Q: A glutamate on a target helix, surrounded by binder hydrogen-bond donors, stands out at this site. The target is a BFN domain-containing protein from the Bacteroidota/Chlorobiota group: MKKIRLDIIGLSSSHSQVGHYALVLGESNGNRRLPIIIGGPEAQAIALELENIKTTRPMTHDLIYNIAQHFNLHLQEVIINDLNEGIFYAKLIFEANGEIHEIDSRPSDAVAIGVRFKVPIYTYEDVLAEAGIVIEEESESAYSDEEGGLSLAEIEKSDPMEEEPVSKTAIREKTRDLEKIKQLTKQLEDALAAEDYEKAAKLRDAIKQLKESE

The starting design is a 73-residue minibinder: DKRELVKRFEEAFEKLKELQEDEYDDEIEQAIKLGEKILKKIESDDDDFFFSGSFSILIELILPQMEQLLSRQ

How do they meet?

A: All structures and outcomes here come from computation, not measurement. That glutamate, target E51, forms a salt bridge with binder K41 and hydrogen-bonds to binder S52, S54 and the F55 backbone. On binder helix 3, I57 rests against target strand residues L11, S12, S13 and Y21, while L58 and L61 lie along the target helix.

Q: In the first trial, is complex formation favoured or disfavoured by F55L+L58I+E60M?

A: Disfavoured, in the prediction, so the start remains the baseline. On helix 3, L55 loses phenylalanine's packing and backbone hydrogen bond to target E51, and binder S54 and Q65 lose hydrogen bonds too. I58 still covers target A47 and L48, and M60 settles against target S13. The eroded polar network may be responsible, but no substitution is isolated.

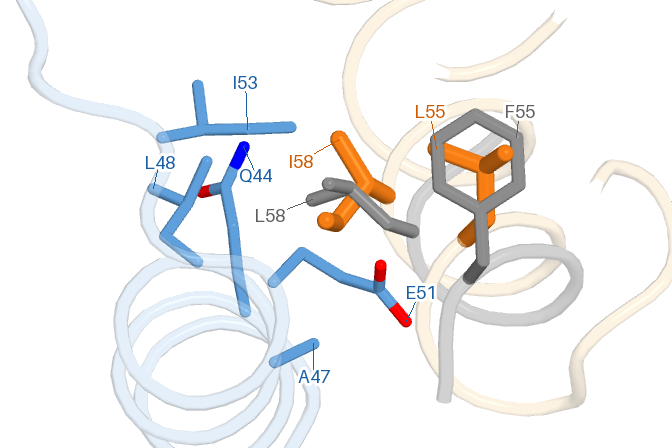
L58I and F55L near target A47, L48 and E51, with old side chains gray, new ones orange and target residues blue. Here and below, any dashes link polar atoms that lie close in one sampled model; the discussion ignores those that don't recur across predictions.

Q: I'm thinking about L58Q for the binder. Worth it?

A: Probably not; binding is predicted to fall sharply. Leucine covers target A47 and L48, whereas the glutamine variant cannot be placed reliably. A polar amide presumably suits this nonpolar patch poorly.

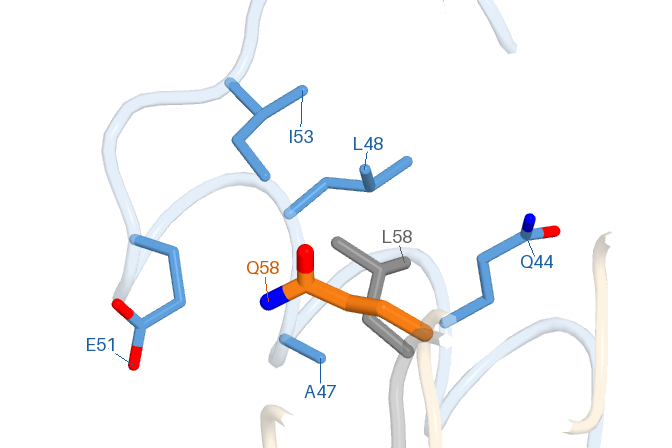
L58Q beside target A47 and L48.

Q: What's K41E+F55G likely to do to binding?

A: Likely diminish it greatly. On helix 2, E41 leans on target I53, without lysine's salt bridge and hydrogen bond to target E51. G55 only grazes that glutamate. Charge repulsion and the missing ring could both contribute.

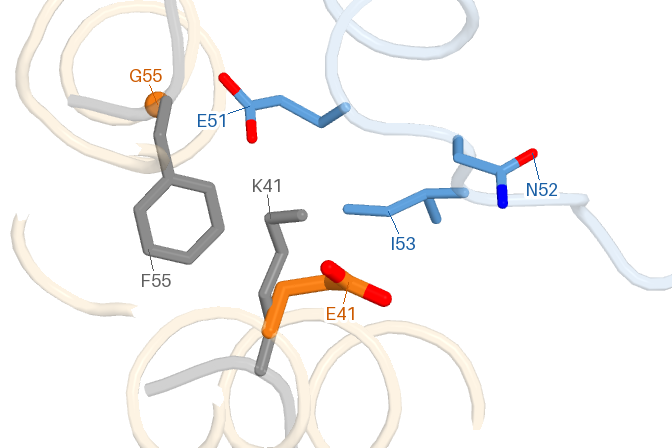
K41E and F55G near target E51 and I53.

Q: Does Q20E+K33E favour binding or disfavour it?

A: Favours it, as modelled, and both substitutions enter the baseline. On helix 2, K33 hardly reaches target T56, but E33 fits against target T55 and T56, hydrogen-bonding to the latter's side chain and backbone. Binder L34 also gains contact with target T55. Position 20, on helix 1, makes no lasting contact either way, so E33 is the likelier cause, though untested alone.

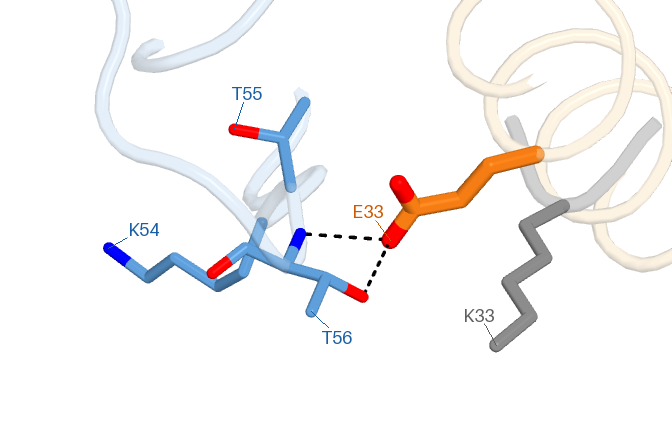
K33E beside target K54, T55 and T56.

Q: Is complex formation favoured or disfavoured by E33H+S54M+I57Q?

A: Strongly disfavoured, by prediction. H33 keeps only a hydrogen bond to target T56. M54 packs more broadly but lacks serine's hydrogen bond to target E51, and Q57 holds only L11 of the target's strand patch. The added packing apparently cannot repay these losses.

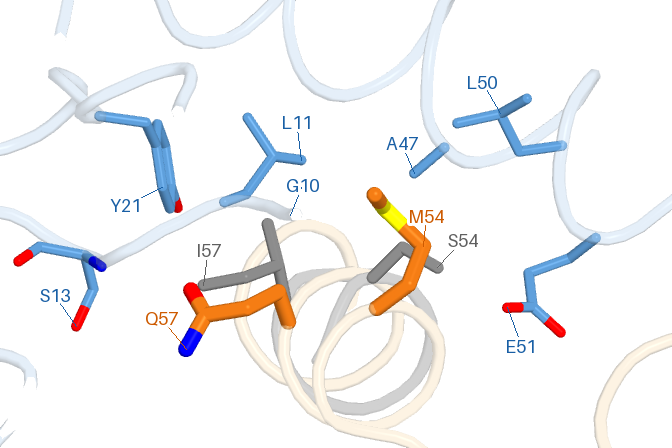
S54M and I57Q near target L11, Y21, A47 and E51.

Q: Would I57S+L58M+E60M be worth making?

A: Probably not; a steep fall in binding is predicted. The baseline's I57 and L58 provide nonpolar packing, and E60 hydrogen-bonds to target S13. No dependable arrangement emerges for the variant, so contacts cannot apportion the blame.

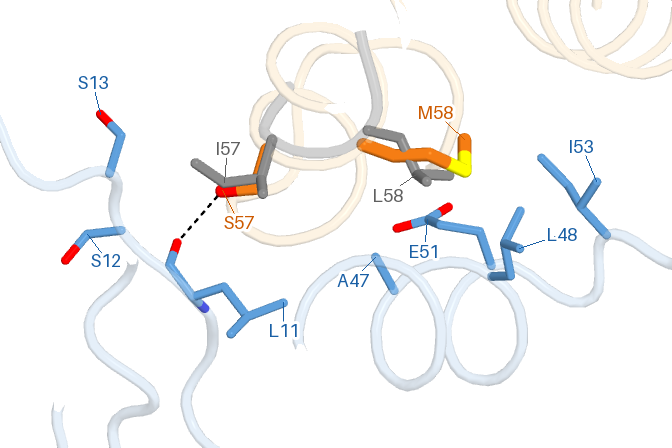
L58M and I57S near target L11, S13, A47 and L48.

Q: What's I57V likely to do to binding?

A: Likely nothing, and the baseline keeps I57. Valine, a carbon smaller, lets go of target S13 but retains L11, S12 and Y21, while binder I62 picks up target Q44. A smaller branched hydrophobe seems sufficient.

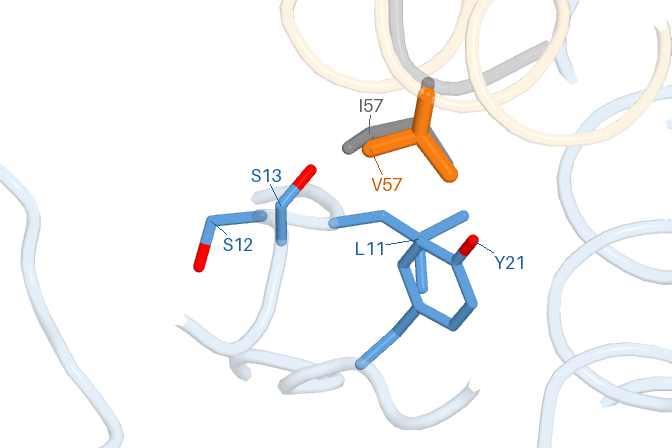
I57V against target L11, S12, S13 and Y21.

Q: Does S54P+F55Y+I62G favour binding or disfavour it?

A: Disfavours it, according to the prediction. P54 contacts target A47, L50 and E51 but cannot donate serine's hydrogen bond. Y55 loses the backbone hydrogen bond to target E51, and G62 gives up a faint touch on target Q44. Proline and glycine might also unsettle helix 3.

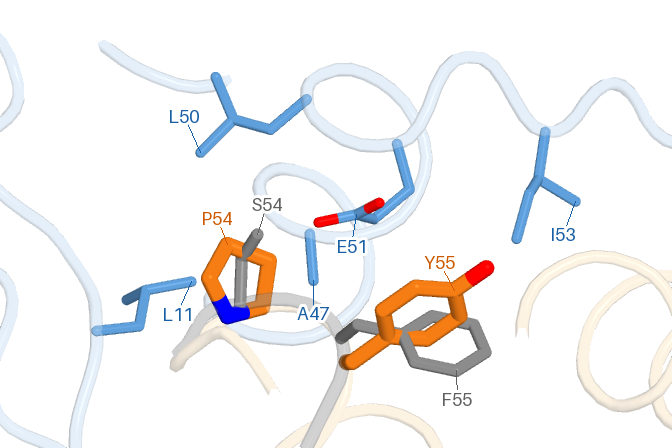
S54P and F55Y near target A47, L50 and E51.

Q: Is complex formation favoured or disfavoured by Q30L+I57V+L61I?

A: Favoured, as computed, and all three join the baseline. On helix 2, L30 brushes target T55 as well as M59, which glutamine already grazes. V57 drops target S13, and I61 drops target G40 while keeping Y21, A43 and Q44. Leucine may suit the nearby methionine, but these contacts don't clearly explain the gain.

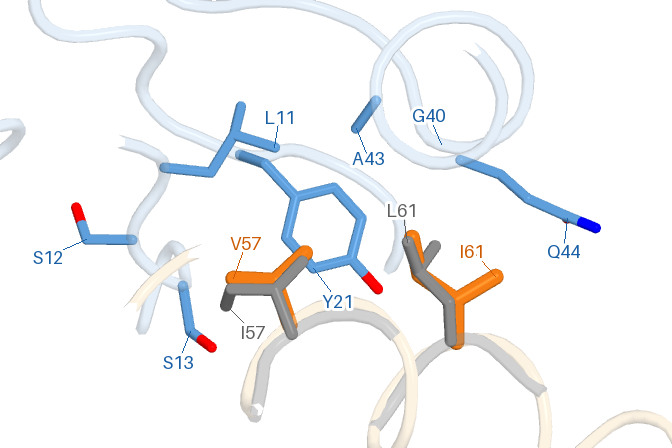
L61I and I57V near target L11, Y21, A43 and Q44.

Q: I'm considering G53R+V57K+I61W. Worth it?

A: Probably not; predicted binding drops heavily, and the binder's placement becomes uncertain. In the baseline, G53 skims target L11, while V57 and I61 both meet target Y21. Larger side chains, two of them charged, plausibly overcrowd this face of helix 3.

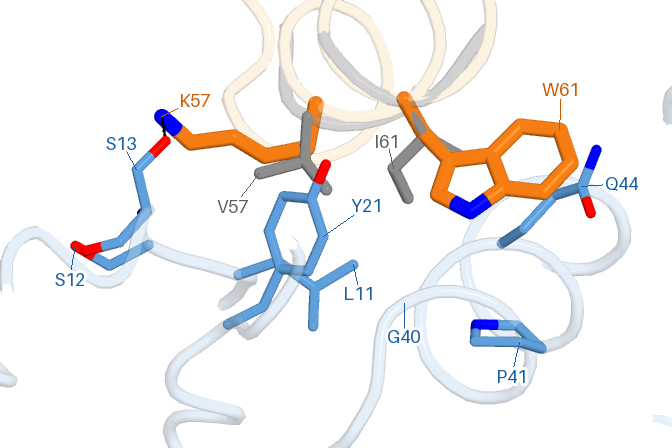
I61W and V57K near target L11, Y21 and Q44.

Q: What's L58W likely to do to binding?

A: Likely diminish it severely. Leucine nestles against target Q44, A47 and L48, but tryptophan yields no trustworthy complex. Taken with L58Q, this suggests that the position needs moderate size as well as nonpolar character.

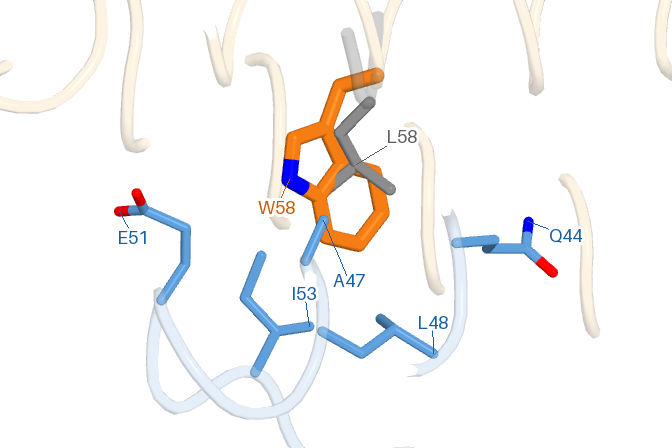
L58W beside target Q44, A47 and L48.

Q: Does P64R favour binding or disfavour it?

A: Favours it, in the model, so R64 is carried forward. Proline has no stable target contact, whereas arginine lies against V18 in a target loop. Binder L34 regains target T55, while binder S54 slips off target A47. Arginine's long aliphatic stem suits a valine neighbour, and removing proline may also steady helix 3.

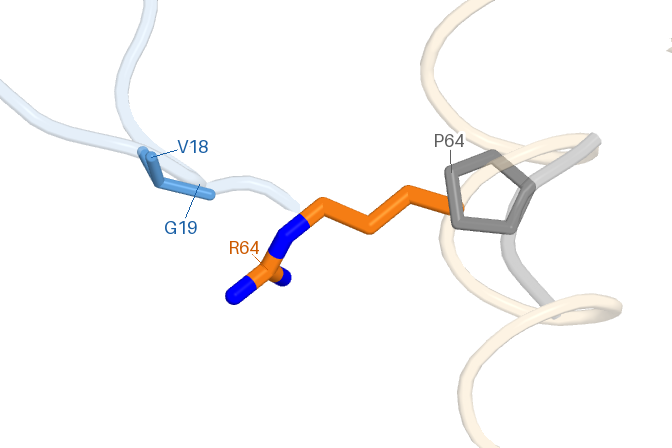
P64R beside target V18 and G19.

Q: Is complex formation favoured or disfavoured by E33I?

A: Disfavoured, the prediction says. Isoleucine still touches target T56 but loses the hydrogen bonds to it and the packing on target T55. This lone substitution suggests that glutamate's hydrogen-bond acceptors matter here.

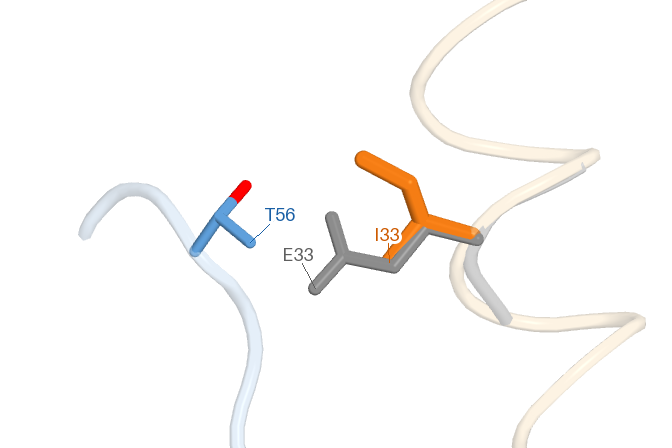
E33I beside target T56, with the old binder laid onto the new pose.

Q: How about I61L? Worth it?

A: Not for binding; no change is expected, and I61 stays. Leucine recovers target G40 and keeps Y21, A43 and Q44, so either isomer seems to fit. With I57V also neutral, Q30L may underlie the gain from Q30L+I57V+L61I, although no variant isolates it.

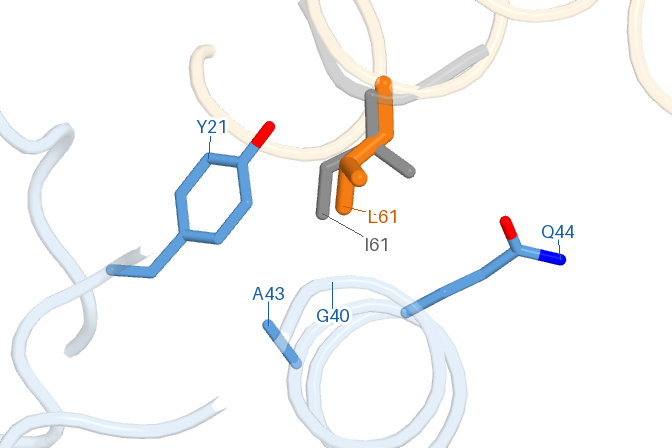
I61L against target Y21, G40, A43 and Q44.

Q: What's L34K+I38E+S54Q likely to do to binding?

A: Likely diminish it a great deal. K34 loosens leucine's contact with target T55, and E38, like isoleucine, scarcely meets target I53. Q54 reaches target L11 and still hydrogen-bonds to target E51, but binder F55 loses its backbone bond there. Crowding at that glutamate or the new charges on helix 2 could be responsible.

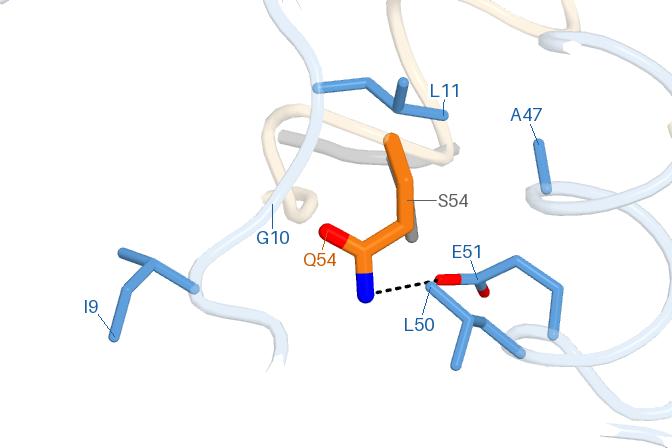
S54Q near target L11, L50 and E51.

Q: Does E33D+Q65E favour binding or disfavour it?

A: Neither, it seems from the prediction, so the baseline stands. D33 preserves the hydrogen bonds to target T56, though not the packing on T55, and binder K37 gains a bond to T56. E65 loses glutamine's hydrogen bond to target Q44. A shorter acid appears adequate at 33, though opposing effects could cancel.

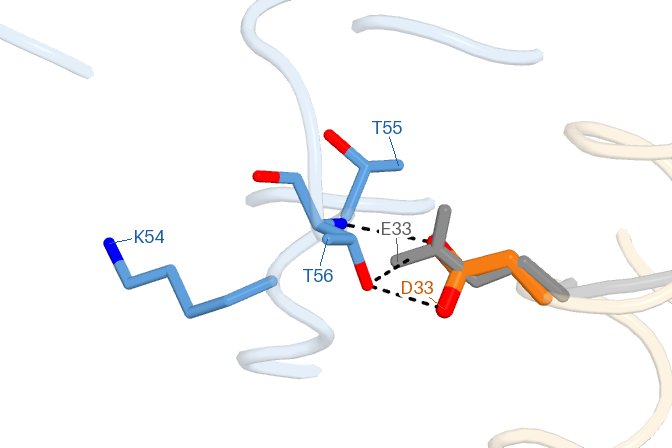
E33D beside target K54, T55 and T56.

Q: Is complex formation favoured or disfavoured by E33N+F55N+L58I?

A: Heavily disfavoured, as predicted. N33 bonds to the side chain of target T56 but no longer its backbone. N55 nearly leaves target E51, which also loses its salt bridge to binder K41 and its hydrogen bond to binder S52. I58 retains target A47 and L48, so the polar losses look the likelier explanation.

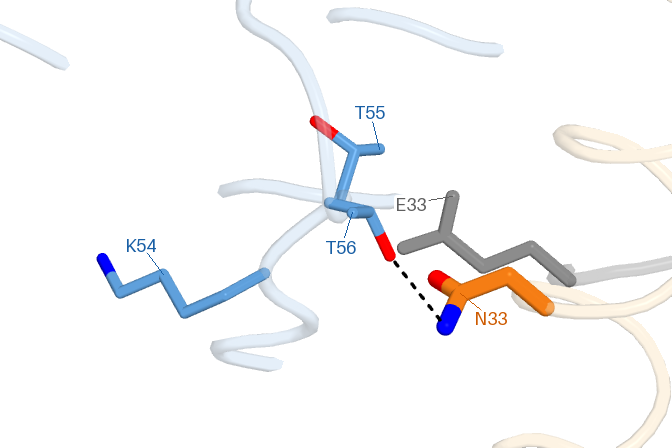
E33N beside target K54, T55 and T56.

Q: Which design comes out best overall?

A: The one carrying Q20E+Q30L+K33E+I57V+L61I+P64R. Its interface is confidently modelled, and it is predicted to bind far better than the start: DKRELVKRFEEAFEKLKELEEDEYDDEIELAIELGEKILKKIESDDDDFFFSGSFSVLIEIILRQMEQLLSRQ

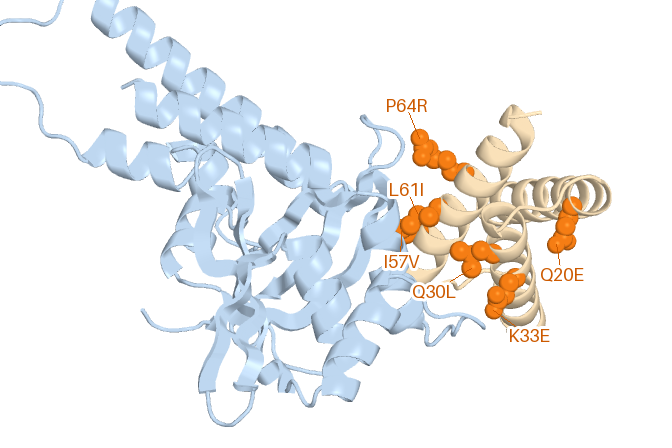
The final complex, with the target pale blue, the binder pale orange and side chains that differ from the start as orange spheres.

Q: What does this target want from a binder?

A: The predictions favour a compact nonpolar ridge with polar anchors. On binder helix 3, that means valine or isoleucine at 57 for the target strands, leucine at 58 for target A47 and L48, and leucine or isoleucine at 61. Arginine at 64 extends the interface to target V18.

Around target E51, they favour a positive K41, small hydroxyl donors at 52 and 54, and F55 with its backbone hydrogen bond. On binder helix 2, an acid at 33 serves target T56, supported by L30, L34 and K37 along the same target loop.

They disfavour glutamine or tryptophan at 58 and isoleucine at 33. Combined substitutions also caution, less specifically, against polar residues at 57, extra bulk on the ridge, and changes that strip target E51 of its partners.